The target is an alpha/beta fold hydrolase from Bacillaceae, or possibly one domain of it, with the sequence: MIEKGKYADVQGIQTHYHEEGKGEPLLLIHGSGPGVSAWANWRLVFPILSRHYHLYAPDVVGFGYTERPENIQYSVDLWVEHMIAFIETMNLRNVSIIGNSMGGALALHVANRRPDLVKKSF

The starting binder is a nanobody of 126 residues: QVQLQESGGGLVQAGGSLRLSCAASGGDVEFLNMAWFRQAPGKAREFAAGILGLSGKTDYEDSVKGRFTISRDNAKNTMYLQMNSLKPEDTAVYYCAAVYYSRSSNVWREGNLDYWGKGTQVTVSS

Computed backbone of the complex, before any changes:
Amino acid sequence: MIEKGKYADVQGIQTHYHEEGKGEPLLLIHGSGPGVSAWANWRLVFPILSRHYHLYAPDVVGFGYTERPENIQYSVDLWVEHMIAFIETMNLRNVSIIGNSMGGALALHVANRRPDLVKKSF
Amino acid sequence: QVQLQESGGGLVQAGGSLRLSCAASGGDVEFLNMAWFRQAPGKAREFAAGILGLSGKTDYEDSVKGRFTISRDNAKNTMYLQMNSLKPEDTAVYYCAAVYYSRSSNVWREGNLDYWGKGTQVTVSS
């Protein structure tokens, strides 16, 4: 069951995401696989973590309810850049990032390319 | 840092075609939001065409829509502007411009673009 989230225009990609809580920003990046989405990965921890953090859990382009632009070439680099662009669009600073499986690899790449935006990655 | 170099300008008769190139270095055309601006003699520099980095979606100023096509070749790290059915009114210096991450809904405002080329002259004779 997929719960409704919010949408943001991330450099022309209509990006679906879940947001909840207050405090320091925490970005949750889901893994890969058939039918994977932010909600599928994070729904059970969302109510717990949101008591302590301002959570953001986007659907990476190609997954979930996020738009799939025509003629897009999917790659790790595209996914990394989509997450960086999301951080910028949401005006997040000093963000901590948790990733699941592939999302963990994306989190490390984001932190490496843009250490200026990232507090910690897990 | 990102550097942009335009080429392909020149003199062409009305009704003719030209293709402009914008070679990028220090940044990836695939992920940059990139645009062509033009400045006609005695006028302000204005947006002509743009392509968004992540989505690849394009925008055009009304006077060029249907005649100009913006595209990119990620392997050559180059953006193009194909200009068909050229008119004397298209005479201008054409500038390549870019920005990585825009937080504005109007990414094509001149002030929102961080990187600029030196321009290439296009002259359309009647």
């Amino acid at each position: 069951m997929i719960e409704k989230g919010k949408y943001a225009d991330v450099q022309g990609i209509q990006t679906h995401y879940h947001e909840e809580g207050k405090g320091e920003p925490l970005l949750l990046i889901h893994g890969s696989g058939p039918g994977v989405s932010a909600w599928a990965n994070w729904r059970l921890v969302f109510p717990i973590l949101s008591r302590h953090y301002h959570l953001y859990a986007p659907d990476v382009v190609g997954f979930g309810y996020t738009e799939r632009p025509e003629n897009i070439q999917y790659s790790v680099d595209l996914w990394v850049e989509h997450m960086i662009a999301f951080i910028e669009t949401m005006n997040l600073r000093n963000v901590s990032i948790i990733g699941n499986s592939m999302g963990g690899a994306l989190a490390l790449h984001v932190a490496n390319r843009r250490p200026d935006l990232v507090k910690k990655s897990f | 840092q990102v550097q942009l170099q335009e080429s392909g300008g020149g003199l062409v008769q009305a009704g003719g075609s030209l293709r402009l190139s914008c070679a990028a270095s220090g940044g990836d055309v695939e992920f940059l939001n990139m645009a062509w601006f033009r400045q006609a003699p005695g006028k302000a520099r204005e947006f002509a065409a743009g392509i968004l980095g992540l989505s690849g979606k394009t925008d055009y100023e009304d006077s060029v829509k249907g005649r100009f096509t913006i595209s990119r070749d990620n392997a050559k790290n180059t953006m193009y502007l194909q200009m068909n059915s050229l008119k004397p009114e298209d005479t201008a210096v054409y500038y390549c411009a870019a920005v990585y991450y825009s937080r504005s809904s109007n990414v094509w405002r001149e002030g929102n673009l961080d990187y600029w080329g030196k321009g290439t002259q296009v002259t359309v004779s009647s």

Residues are numbered sequentially along each chain, not by an antibody scheme. All structures and binding outcomes here are computed predictions, and none has been measured in an experiment.

The site on the target combines a turn at Q11 and G12, the nearby E67, and a helix presenting acidic D77, E81 and E88 alongside nonpolar L78, I84 and A85. In the starting model, the binder's N33, S55, K57 and Y100 hydrogen-bond to the turn, and K57 forms a salt bridge with E67. Binder F31, L54 and Y101 lie against the helix, while R103 pairs with E88 at its end. Each step alters the running best, initially this design, and is compared with it.

The first step, L52->H in CDR2, is predicted to impair binding greatly. Leucine only grazes target Q11 and G12, and histidine grazes Q11 alone, while binder S55 loses its hydrogen bond to the Q11 backbone. The polar ring may unsettle the loop, although these small differences hardly explain so large an effect. The starting design stays.

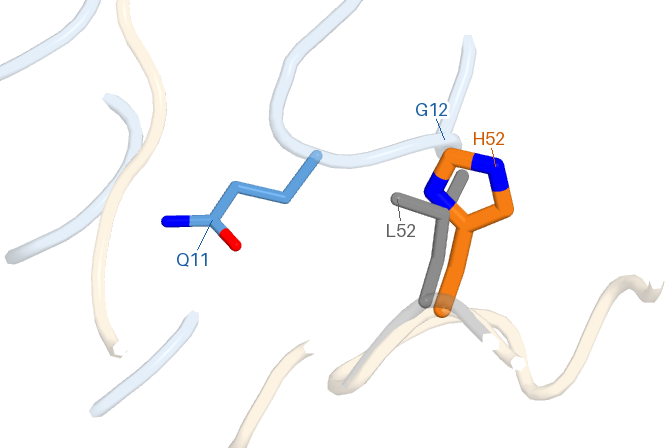
L52->H beside target Q11 and G12, with the old side chain in gray, the new one in orange and target residues in blue. These views use one predicted model apiece and draw its polar contacts as dashes; the description keeps to bonds found in a majority of the models.

With L52->Y + L113->M, the modelled interaction gets stronger, and this becomes the running best. Tyrosine rests against target Q11 and G12, probably filling space that leucine left open. Binder L54 trades its contact with Q11 for L78, S55 reaches P69, and N33 gives up its hydrogen bond to Q11. Binder position 113 makes no stable target contact with either side chain, so tyrosine is the likelier cause, but the changes are not separated.

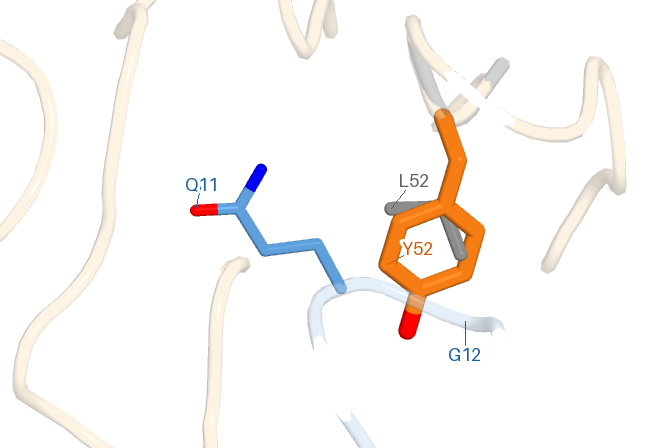
L52->Y with target Q11 and G12.

N33->R + Y100->Q is expected to hurt badly and is discarded. Binder N33 had been just brushing target Q11, and the backbone of Y100 hydrogen-bonded to it. The variant cannot be placed reliably on the target, so its contacts are unknown. A long arginine might crowd the turn, but either change could be responsible.

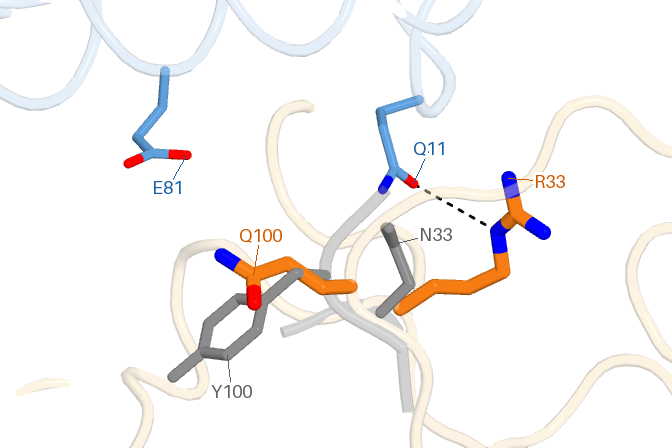
N33->R + Y100->Q with target Q11 and E81.

Y52->T + L54->F also leaves the modelled interaction far weaker and is dropped. Again no trustworthy arrangement of the complex emerges. Threonine is probably too short to cover target Q11 and G12 as tyrosine does, and a rigid phenyl ring may not fit where leucine nestles among I13, L78 and E81.

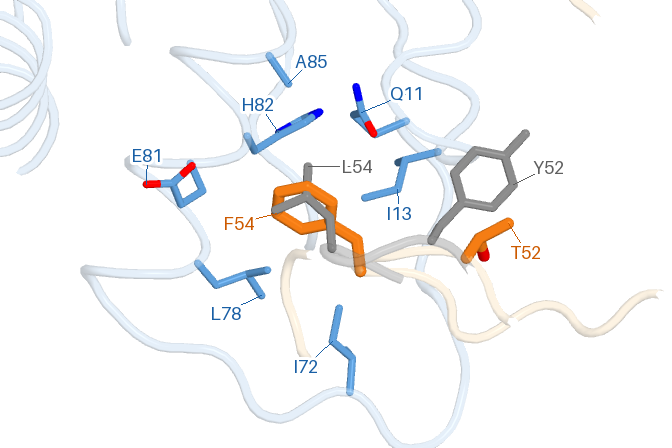
Y52->T + L54->F with target Q11, I13, L78, E81 and H82.

For R103->N in CDR3, the prediction is a severe loss of binding, so arginine stays. It forms a salt bridge with target E88 and hydrogen-bonds to N91 and the L92 backbone. The short, neutral asparagine does none of this and instead leans on T89. This single change suggests that the end of the helix calls for a long, positively charged hydrogen-bond donor.

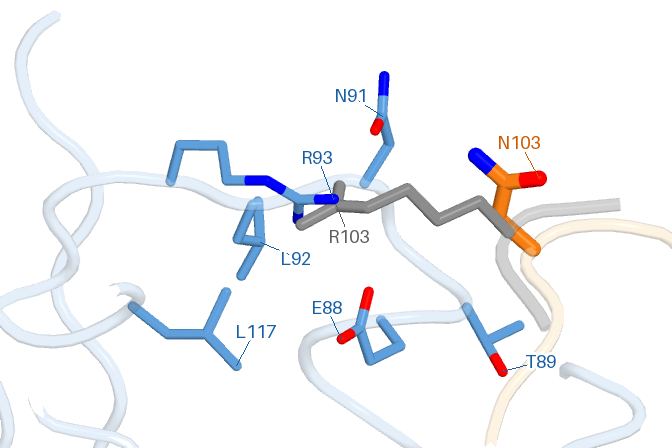
R103->N with target E88, T89, N91, L92 and R93.

Y52->F + S102->E is predicted to impair binding sharply and is not kept. Phenylalanine preserves the packing on target Q11 and G12. Serine had bonded to Q11 through its own backbone, whereas glutamate bonds to the backbone of the turn and brings a negative charge near target D9. Binder Y101 also loses its hold on E81. Charge repulsion is plausible, though the missing tyrosine hydroxyl may matter too.

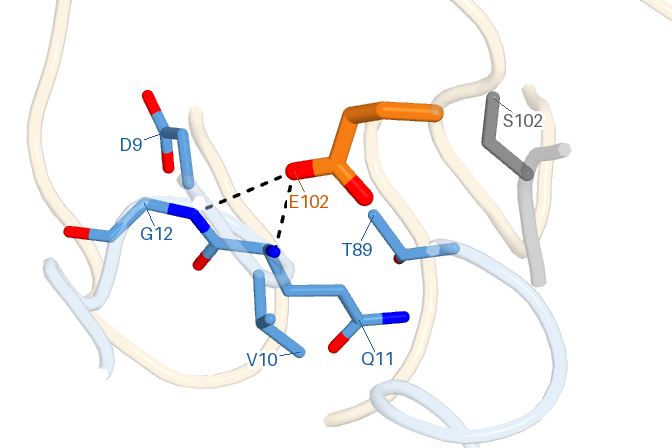
S102->E with target D9, V10, Q11 and G12.

The pair Y100->R + D114->E is expected to help, and both changes are carried forward. Arginine keeps the backbone hydrogen bond to target Q11 and adds a salt bridge with E81, which appears to outweigh its closeness to the positive target R113. Binder position 114 has no lasting target contact before or after. The salt bridge is thus the natural explanation, though arginine is not tested alone.

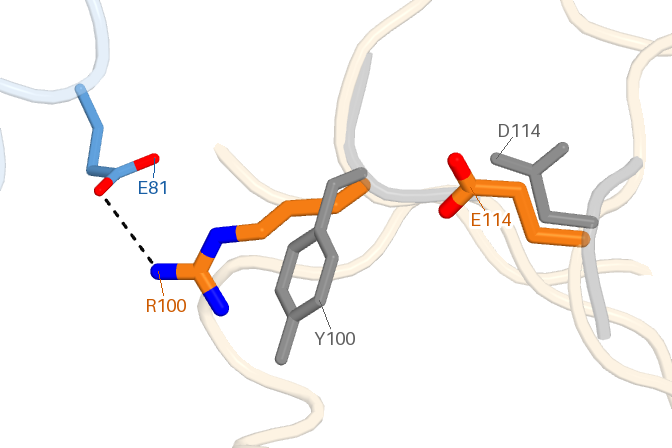
Y100->R + D114->E with target E81.

After L54->K + R103->E, the modelled interaction is much weaker, and the running best stands. The model settles on no dependable complex. Lysine would put a charge where leucine meets the nonpolar I13 and L78 of the target, and glutamate would face the negative E88 that arginine pairs with. Either could account for the result.

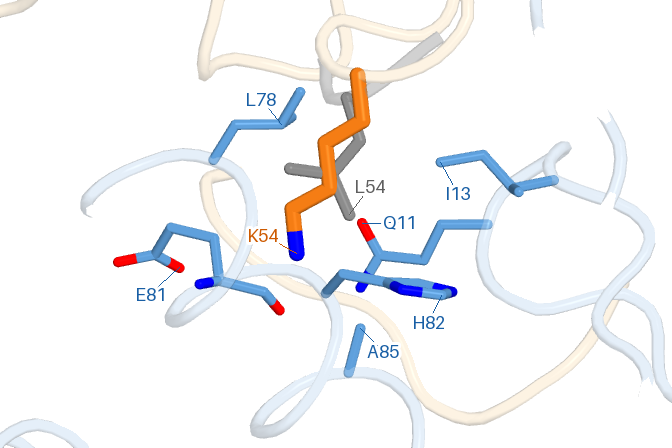
L54->K with target I13, L78, E81 and H82.

R109->D leaves predicted binding essentially unchanged and is not adopted. Neither side chain at this CDR3 position holds a contact with the target, which probably explains why even a charge reversal is tolerated.

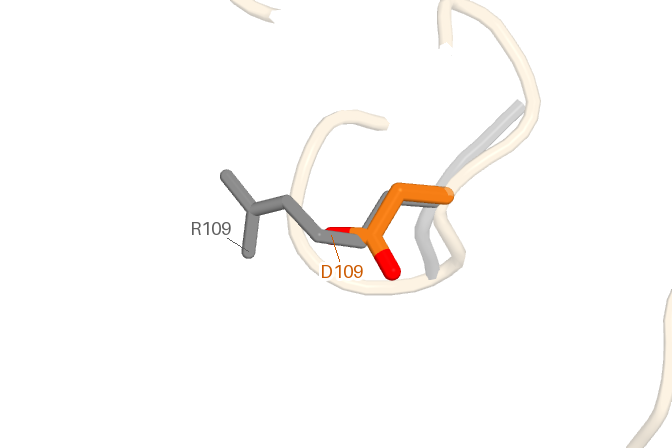
R109->D, with no target residue close enough to be drawn.

V29->I in CDR1 is predicted to improve binding and joins the running best. Neither valine nor isoleucine steadily touches the target. Elsewhere, binder S55 gains contact with target I13, and binder R100 is no longer close to target R113. The extra methyl group may adjust how the loops sit, but no direct contact explains the gain.

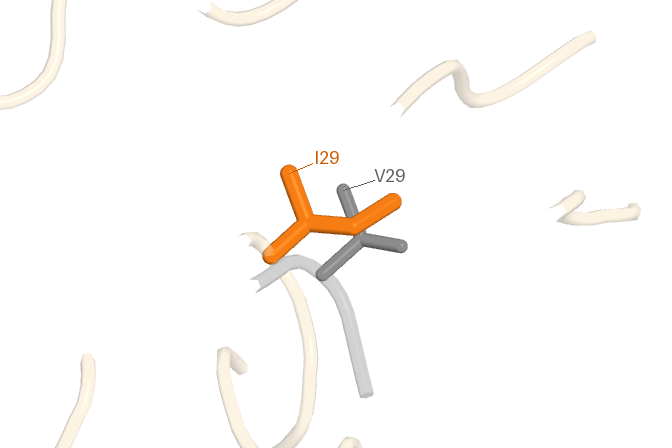
V29->I, with no target residue near enough to appear.

Y101->P is expected to hurt severely, so tyrosine is retained. It hydrogen-bonds to target E81 and lies across E81, I84, E88 and R114, whereas proline touches only Q11. CDR2 also loses its contacts with target L78 and P69. Removing the broad ring and constraining the backbone probably disturbs the fit well beyond this one position.

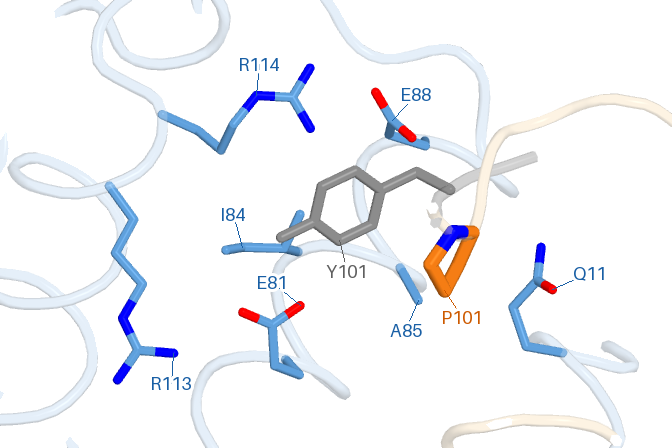
Y101->P with target Q11, E81, I84, E88 and R114.

With Y52->L + S102->R, the modelled interaction gets far weaker, and the pair is set aside. Arginine keeps serine's backbone bond to target Q11 and adds a salt bridge with D9. However, leucine again only skims the turn, binder R100 loses its bond to Q11, and Y101 no longer packs on target E81 and R114. The new salt bridge does not appear to offset these losses, which cannot be assigned to one change.

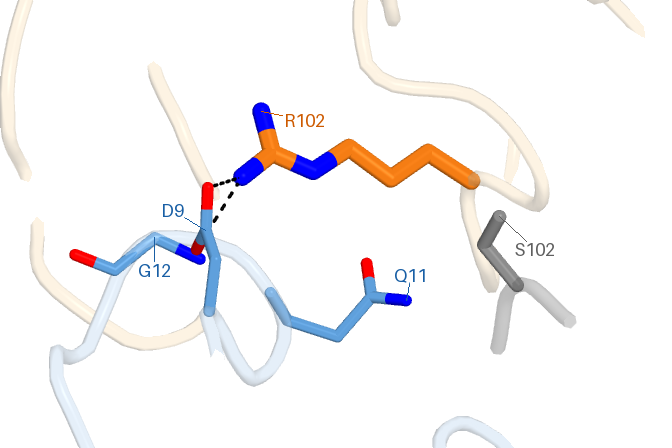
S102->R with target D9, Q11 and G12.

S102->Y + R103->K is predicted to impair binding, though less drastically, and is not carried forward. Tyrosine adds hydrogen bonds to target D9 and the G12 backbone. Lysine keeps the salt bridge with E88 but lacks arginine's bonds to N91 and L92, suggesting that charge is only part of what position 103 supplies. Binder R100 also loses both Q11 and E81, perhaps displaced by the bulkier residue at 102.

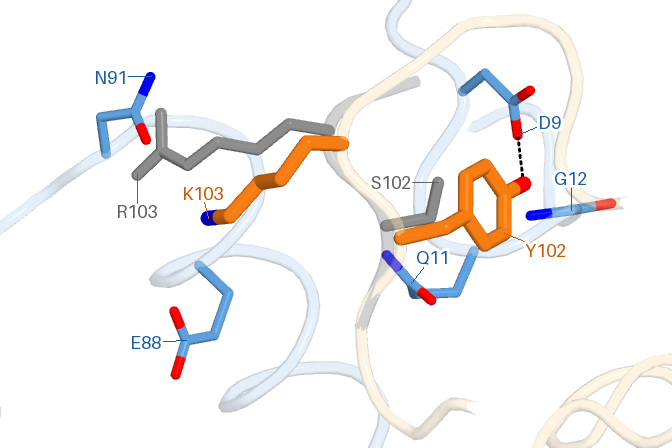
S102->Y + R103->K with target D9, Q11, G12, E88 and N91, the old binder laid onto the new pose.

V107->I makes no appreciable difference to the modelled interaction, and valine remains. Both side chains rest against target Q11, so the added methyl group seems to offer little. Binder S55 loses its contact with I13 without evident cost.

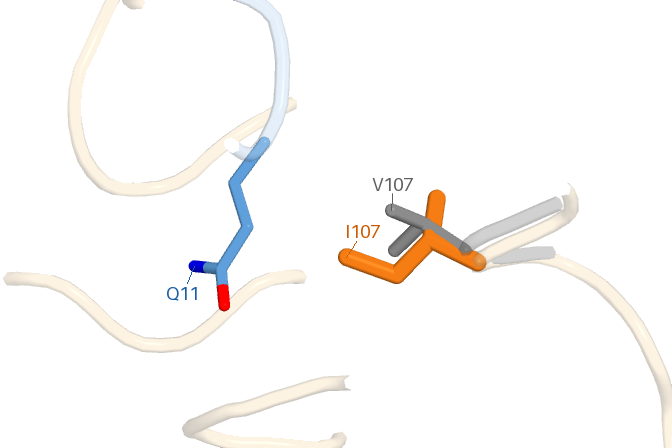
V107->I with target Q11.

Y52->R + R100->G is expected to hurt greatly and is rejected. Arginine at 52 exchanges packing on target Q11 and G12 for a salt bridge with D9. Glycine at 100 gives up the salt bridge with E81 and makes only glancing contact with Q11, while binder F31 comes away from D77 and L78. Once again, reaching D9 accompanies losses on both the turn and the helix.

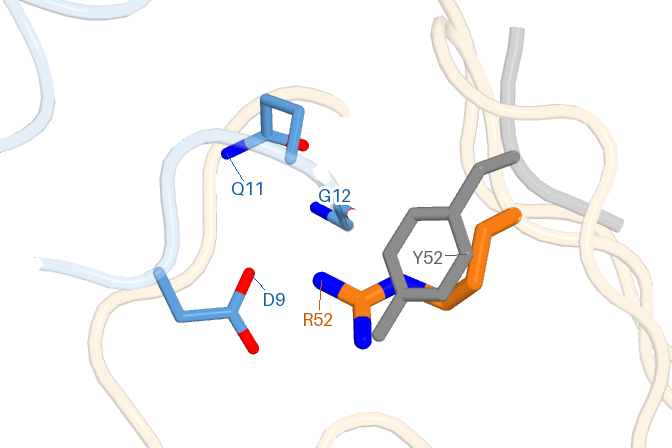
Y52->R with target D9, Q11 and G12.

The best design overall carries V29->I + L52->Y + Y100->R + L113->M + D114->E. It is predicted to bind far better than the start, with a confidently modelled interface, and its sequence is: QVQLQESGGGLVQAGGSLRLSCAASGGDIEFLNMAWFRQAPGKAREFAAGIYGLSGKTDYEDSVKGRFTISRDNAKNTMYLQMNSLKPEDTAVYYCAAVRYSRSSNVWREGNMEYWGKGTQVTVSS

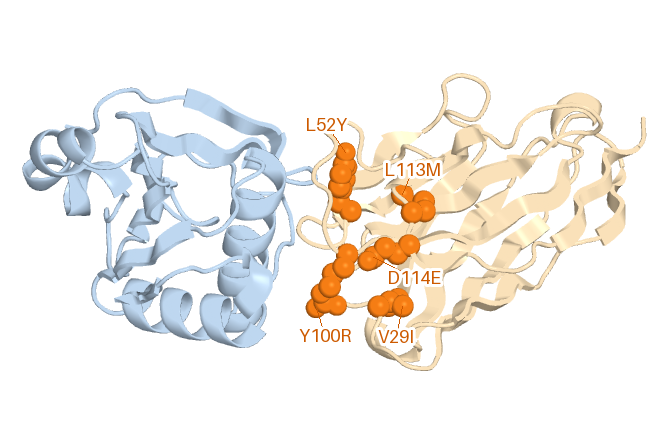
The whole final complex, with the target in pale blue, the binder in pale orange and side chains that differ from the start as orange spheres.

The predictions favor a binder that holds the target's turn and acidic helix together. Along the helix, they favor arginine at binder position 100 for E81, tyrosine at 101 to hydrogen-bond and cover the surface, and arginine at 103 for E88, N91 and L92. The evidence is most direct for 101 and 103, where single changes are tested. At the turn, they favor tyrosine at 52, leucine at 54 between I13 and L78, and a small serine at 102, although these preferences rest largely on paired changes. Binder F31 and K57 contribute contacts but are never varied. Isoleucine at 29 is expected to help indirectly, while the changes tried at 107 and 109 matter little.

The predictions argue against histidine at 52, proline at 101, and a short or acidic residue at 103. Every design with a larger side chain at 102 also fares worse in the model, whatever its charge, and new bonds to target D9 never make up for the contacts lost alongside them.